Design review of a nanobody against a DUF2267 domain protein

The target is a DUF2267 domain-containing protein from Actinomycetes, possibly a single domain of it. The site is mostly helical, with a hydrophobic stretch bordered by charged residues and short loops. All structures and outcomes here come from computation, not from measurement.

Target sequence: MKYNEFIEAVAGRVGGSQDEAAVLAVAVLATLAERLTADEAHDLSSELPKALQGPLRGRRSRPAEAFGVDEFVRRVAERAGVGPDRARVGTRAVFATLHEAVSGGEFRDVVAQLPPEFADLIETVPRHTRAPG

Starting nanobody: QVQLVESGGGLVQAGGSLRLSCAASGSSISRYTMGWYRQAPGKQRELVAVIFRFGYTIYADSVEGRSTISSDNAKNTVYLQLSSLKPEDTAVYYCNAFKLGKDEGGGEESYWGQGTQVTVSS

This is the structural model for those sequences.
């Protein structure tokens, strides 16, 4: 999946602009890099468009942090500069887009590192409407 | 509100380098996702590079490895360093400042400069 296709898919799921989708995508990937082991974040990044690999790389020797879904959403909200409800919507949209973008094996490996409370965030999010422009 | 003024464009030989500047006024660039976009004749405007408030950067594939976006909060200015320039880099380059509303009443804010021309001769 190319960068613009990834961002369009996120935008379609959040019902927002491509600029908002880019902010949310990077915020979620940067937060995911903190929650995953460095090896898994690197493996995930290798299946993403080059422009989206940066947030997942550069943490080679740092251990994964063990935080749950509420802290995940709070970090996304802080990074993106949005309220927690918008951060949750964006997080679900990015996970759904990752599921489309990467191999089933890679997505399963990511999910295996997340505690069960992430199930609601991992749920597939359909694309509702595409905003014009 | 923020006002953006680009500078540093011009005519450059292929293989050369340019540093584009985007001077902001009216608000601090630290409040915004700052970006560079370009539009060549007959083409749609495209992303070149973005620097997010938390410091991560994104580059378009077409400029990856030969561009660097950076910011200087003290000068309230964002830069785009372009190197190994090619004729296909010929375009008007635009600076953008973008942020989302934090509260439910704030929509997104997007501000654009007027652009600076970059022309790369073969």
């Amino acid at each position: 999946m190319k960068y613009n296709e990834f961002i369009e898919a996120v935008a379609g799921r959040v019902g927002g602009s491509q600029d908002e989708a880019a902010v949310l995508a990077v915020a979620v990937l940067a937060t995911l890099a903190e929650r995953l082991t460095a090896d898994e974040a690197h493996d995930l990044s290798s299946e993403l468009p080059k422009a989206l690999q940066g947030p997942l790389r550069g943490r080679r020797s740092r251990p994964a942090e063990a935080f749950g879904v509420d802290e995940f959403v709070r970090r996304v909200a802080e990074r993106a500069g949005v309220g927690p409800d918008r951060a949750r919507v964006g997080t679900r949209a990015v996970f759904a887009t990752l599921h489309e973008a990467v191999s089933g094996g890679e997505f399963r490996d990511v999910v295996a590192q997340l505690p069960p409370e992430f199930a609601d965030l991992i749920e597939t999010v359909p694309r509702h409407t595409r905003a014009p422009g | 509100q923020v006002q953006l003024v680009e500078s540093g464009g011009g005519l450059v030989q292929a293989g050369g380098s340019l540093r584009l500047s985007c001077a902001a006024s009216g608000s601090s660039i630290s409040r915004y996702t700052m970006g560079w976009y370009r539009q060549a004749p007959g083409k749609q405007r495209e992303l070149v590079a973005v620097i997010f408030r938390f410091g991560y950067t994104i580059y378009a594939d077409s400029v990856e490895g030969r561009s660097t976006i950076s910011s200087d909060n003290a000068k309230n200015t964002v830069y785009l360093q372009l190197s190994s320039l090619k004729p296909e880099d010929t375009a008007v380059y635009y600076c953008n400042a973008f942020k989302l509303g934090k509260d439910e009443g704030g929509g997104e804010e997007s501000y654009w400069g007027q652009g600076t021309q970059v022309t790369v001769s073969s």

Residues are numbered sequentially along each chain, not by an antibody scheme. The binder's CDR2 residues F52, F54 and Y56 cover the target surface around V26, while its CDR3 residues F98 and L100 meet target E20 and V23. Each trial mutates the incumbent, the best binder so far, and is compared with it.

Trial 1. F54Y adds a hydroxyl to a CDR2 ring that rests on target V26 and R79. The mutation is predicted to destabilize the complex severely, and the starting design stays. No reliable binding pose emerges. The ring may occupy a spot with neither room nor a hydrogen-bond partner for a hydroxyl.

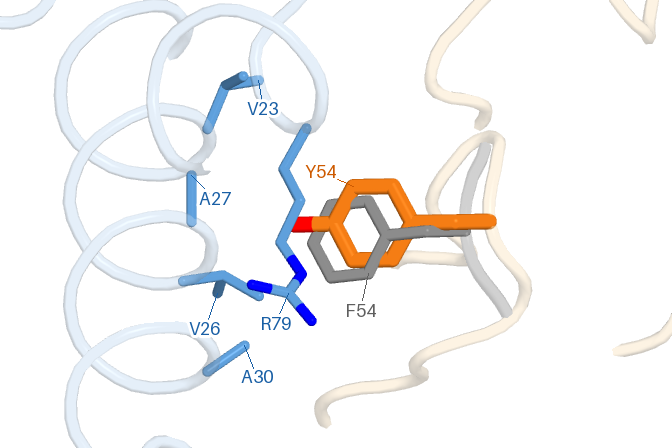
F54Y beside target V23, V26, A27, A30 and R79, with the old side chain gray, the new one orange and target residues blue. Throughout, dashed lines are the polar contacts of just the one model drawn; the discussion ignores those that don't recur across predictions.

Trial 2. F98K puts a positive charge in CDR3, where phenylalanine lies against target D19, E20 and V23. It seems to hurt predicted binding badly and is dropped. The binder cannot be placed with confidence. Two neighboring acids make lysine look attractive, but any charge pairing probably fails to repay the loss of a broad ring over the valine.

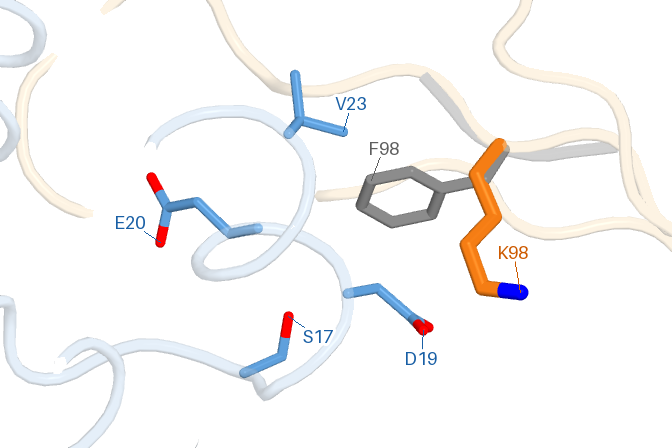
F98K near target S17, D19, E20 and V23.

Trial 3. L100I shifts the branch point of a CDR3 side chain that contacts target E20, V23 and V82. Predicted binding improves, and this design becomes the incumbent. Isoleucine touches the same three residues, so the contacts do not explain the gain.

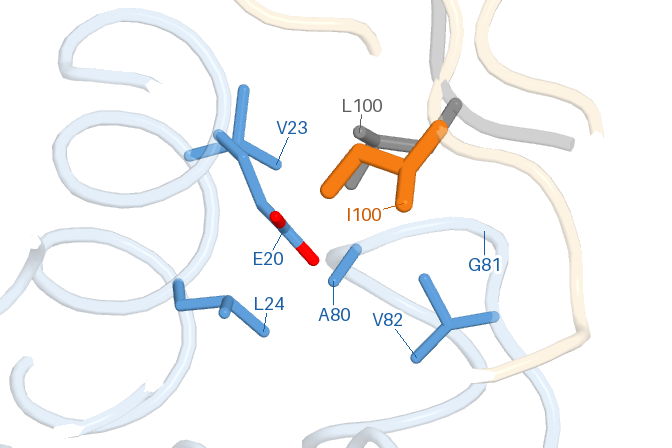
L100I among target E20, V23, L24 and V82.

Trial 4. F98L replaces the ring on target D19, E20 and V23 with a smaller hydrophobic group. Against the incumbent, it is computed to bind more weakly, so F98 stays. Leucine keeps only D19, and binder E108 now sits near that like-charged aspartate. Together with F98K, this suggests that the position needs the ring's reach toward target V23, beyond hydrophobicity alone.

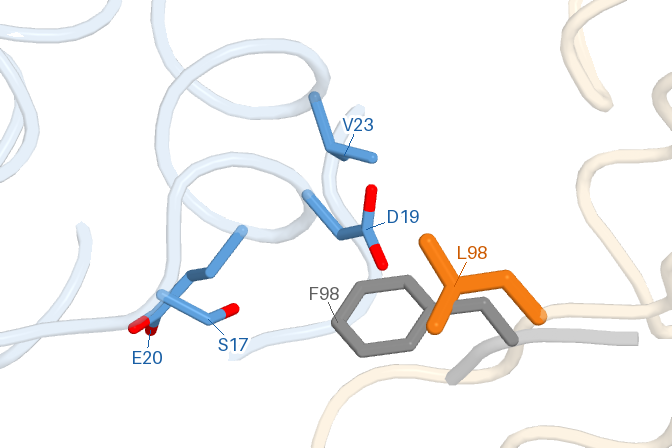
F98L near target D19, E20 and V23.

Trial 5. Y56L and F98K come together. In CDR2, Y56 lies against target V26, G54 and P55 and hydrogen-bonds to the backbone of target A51 and G54, while F98 covers target D19, E20 and V23. The predicted verdict is a large loss, and neither mutation is kept. The pose becomes uncertain, as it does with F98K alone, so the trial says little about leucine at position 56.

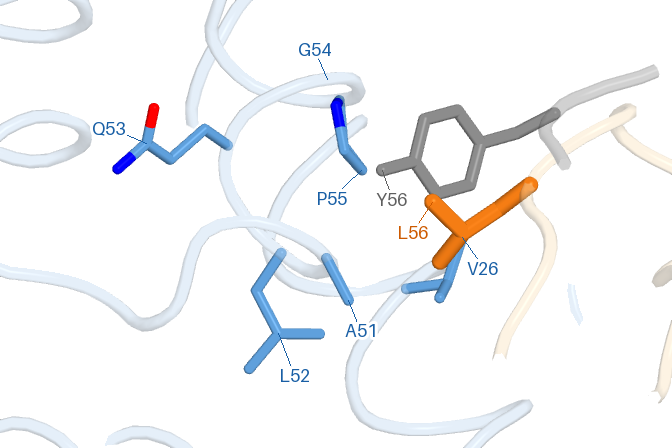
Y56L near target V26, A51, G54 and P55.

Trial 6. K102R exchanges one positive CDR3 side chain for another, where lysine leans on target V82. It is expected to leave the complex about as stable, and K102 stays. Arginine only grazes target G81, V82 and G83. Elsewhere, binder I58 loses target Y3 and binder E108 approaches target D19. This loop edge appears to accept either long, flexible side chain.

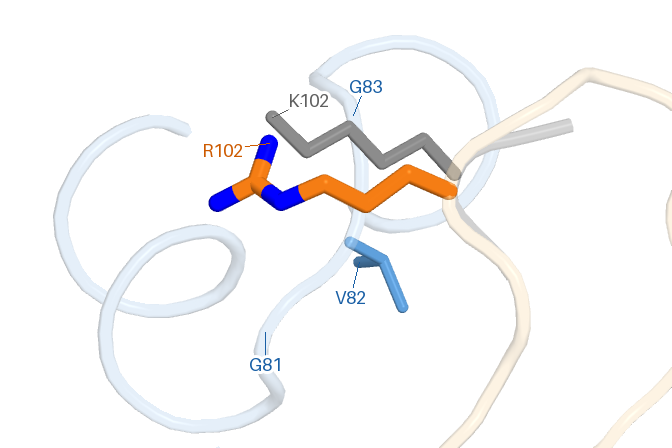
K102R beside target G81, V82 and G83.

Trial 7. F52Y adds a hydroxyl to the CDR2 ring seated on target A22, V23 and V26. It greatly destabilizes the modelled complex and is discarded. No dependable arrangement of the two proteins is found. These three target side chains are nonpolar, so a hydroxyl would probably crowd them or be buried without a partner.

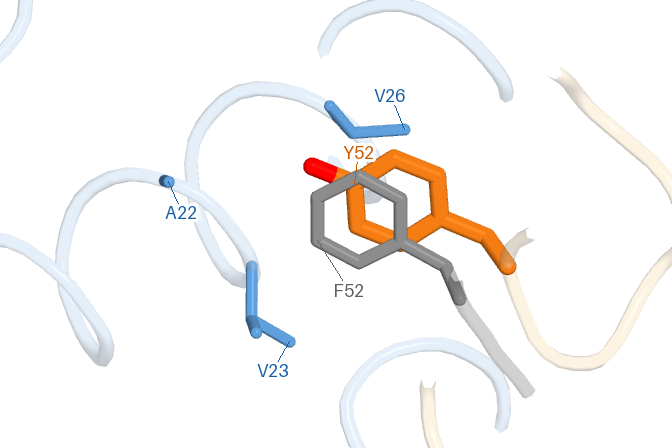
F52Y against target A22, V23 and V26.

Trial 8. T33N changes a CDR1 threonine that touches target V23, and I100L restores leucine against target E20, V23 and V82. The pair seems to help predicted binding and is carried forward. N33 only brushes target V23, L100 keeps all three partners, and binder F98 loses target E20. The new incumbent differs from the start only by T33N, which points to asparagine as the useful change, although the contacts do not show why.

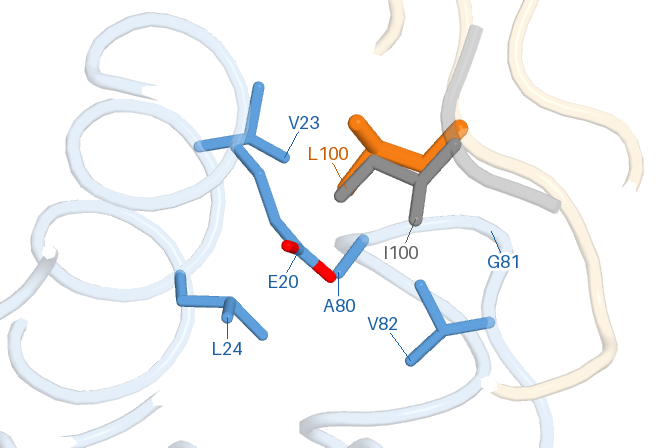
I100L among target E20, V23, L24 and V82.

Trial 9. G101S gives a side chain to a CDR3 glycine that skims target G81 and V82. Modelled binding improves, and S101 joins the incumbent. Serine makes similarly faint contact, now extending to target G83, while binder E108 lies near target D19. Such light contact explains little, but serine may help by restricting the flexibility of the binder's loop.

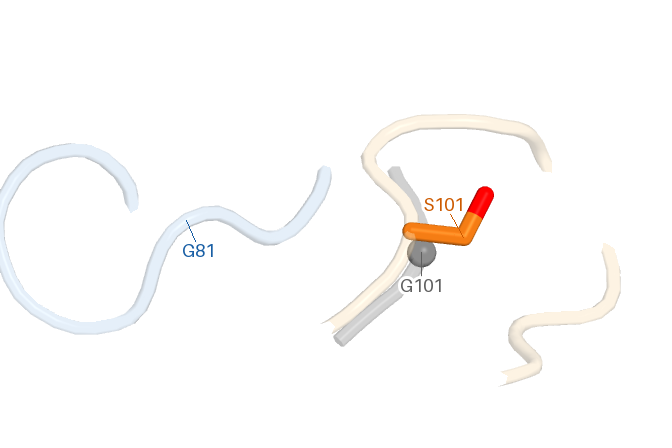
G101S beside target G81.

Trial 10. F54N and Y56G remove two CDR2 rings. F54 rests on target V26, A27 and R79, and Y56 on target V26, G54 and P55, with its hydrogen bonds to the target backbone. Relative to the incumbent, the pair is predicted to be far weaker and is set aside. No convincing pose remains. Stripping so much cover from target V26 is a plausible cause, but the two mutations cannot be judged separately.

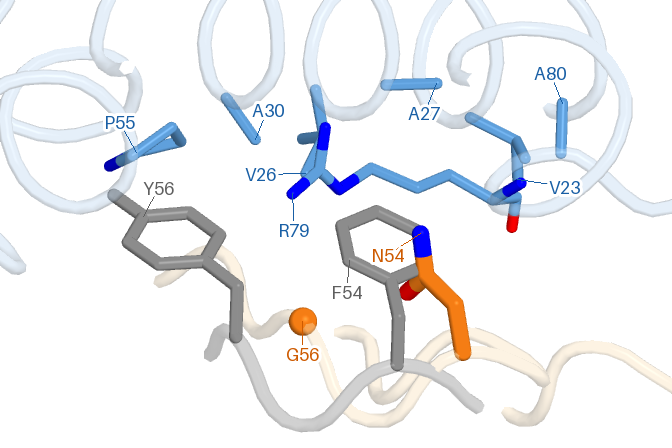
F54N and Y56G near target V26, A27, P55 and R79.

Trial 11. E108A removes a CDR3 carboxylate that hydrogen-bonds to target S17 but also sits near the negative charge of target D19. The computed verdict is a loss, so E108 is retained. Alanine makes no lasting contact with the target. The hydrogen bond appears to be worth more than relief from the repulsion.

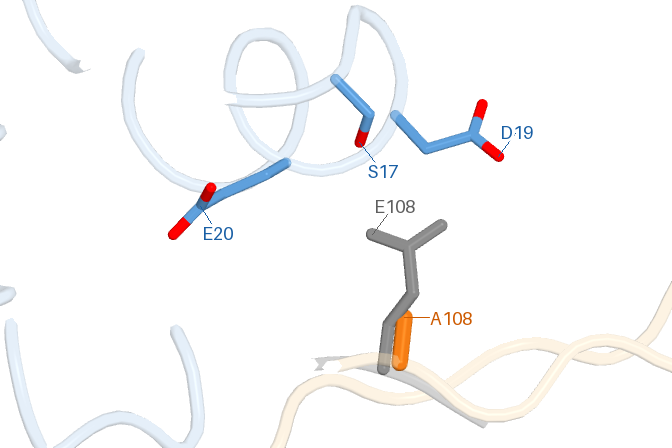
E108A near target S17, D19 and E20.

Trial 12. R31K in CDR1 and E104R in CDR3 alter two residues that have no persistent target contact. The pair is expected to leave the complex essentially unchanged and is not adopted. Neither new side chain engages the target, which likely explains why even a charge reversal passes without clear effect.

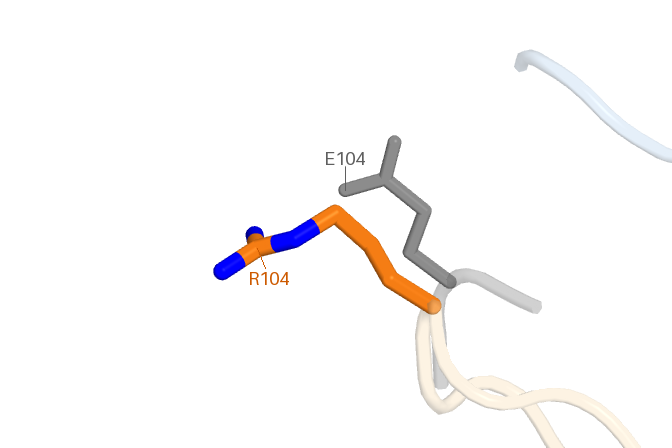
E104R, with no target residue close enough to be drawn.

Trial 13. K102R returns in the binder that carries N33 and S101, where lysine contacts target G81 and V82. The predicted stability of the complex is about the same, and lysine again stays. Arginine keeps both contacts, while binder L47 picks up target Y3 and binder I58 loses target A51. The two basic residues look interchangeable here in both backgrounds.

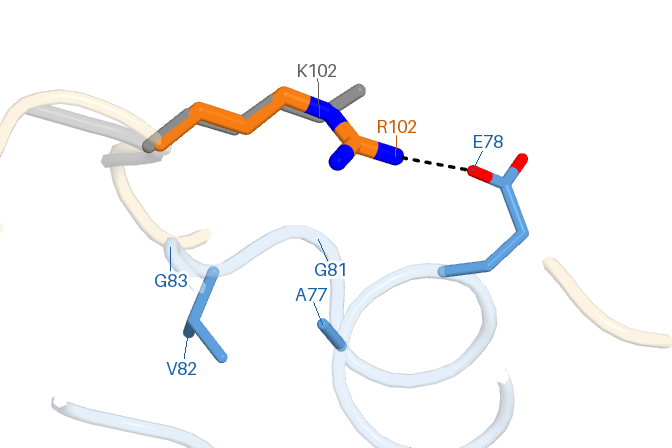
K102R near target E78, G81, V82 and G83.

Trial 14. Y56R substitutes a long, charged side chain for the tyrosine that contacts target V26, G54 and P55 and bonds to the target backbone at A51 and G54. It seems to hurt predicted binding severely and is not kept. The model offers no trustworthy pose. Arginine's length and charge may be hard to accommodate against this largely nonpolar patch.

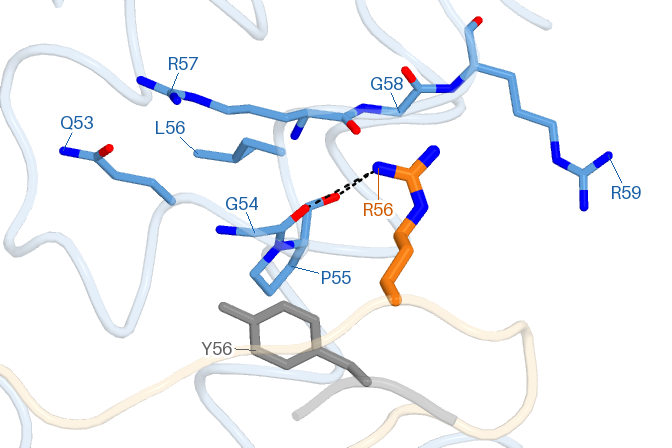
Y56R near target G54, P55, R57 and R59.

Trial 15. Y56A cuts the same tyrosine back to a methyl group, removing the ring that lies on target V26, G54 and P55 and the hydroxyl that bonds to the target backbone. Predicted binding improves, and A56 is carried forward. Alanine scarcely reaches target V26, but its surroundings shift. Binder L47 gains target Y3, I58 gains target P55 and F98 regains target E20, while F52 loses target A22. A small side chain may let the binder settle more favorably, which neither tyrosine nor arginine would allow. The loss with glycine in trial 10 could therefore stem from F54N or from added backbone flexibility.

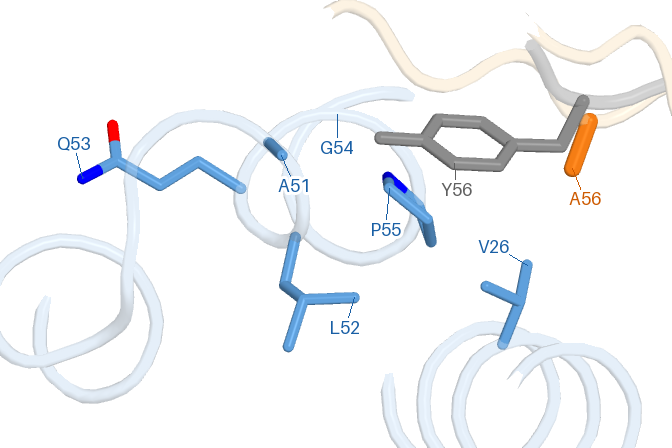
Y56A near target V26, A51, G54 and P55.

The best design overall comes from trial 15 and differs from the start by T33N, Y56A and G101S. Its interface is modelled with confidence, and it is predicted to bind far better than the starting nanobody.

Final nanobody: QVQLVESGGGLVQAGGSLRLSCAASGSSISRYNMGWYRQAPGKQRELVAVIFRFGATIYADSVEGRSTISSDNAKNTVYLQLSSLKPEDTAVYYCNAFKLSKDEGGGEESYWGQGTQVTVSS

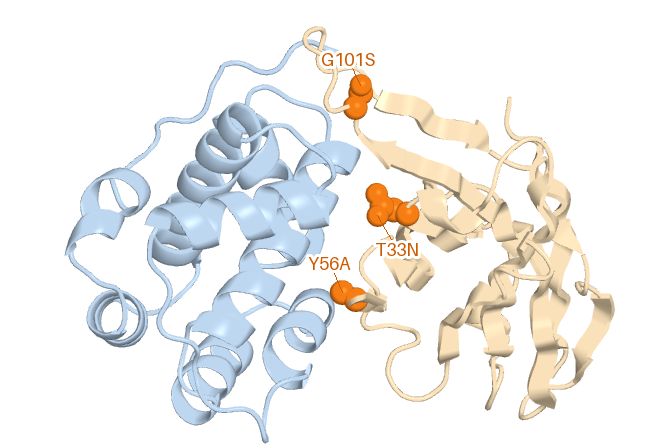
The whole final complex, with the target pale blue, the binder pale orange and side chains that differ from the start as orange spheres.

The predictions favor a binder that covers target V23 and V26 with phenylalanines at positions 52, 54 and 98, and spans target V23 and V82 with leucine or isoleucine at 100. Around this core, they favor glutamate at 108 to bond with target S17, alanine at 56, serine at 101 and asparagine at 33. Either lysine or arginine serves at 102.

The modelled interface also includes binder R53 bonding to the backbone of target E78 and R79, binder L47 and I58 on target Y3, and binder D61 against target K50, though none of these positions is tested. The predictions argue against tyrosine at 52 or 54, lysine or leucine at 98, arginine at 56, and shrinking 54 and 56 together. They also argue against trading E108 for alanine merely to avoid the nearby target acids.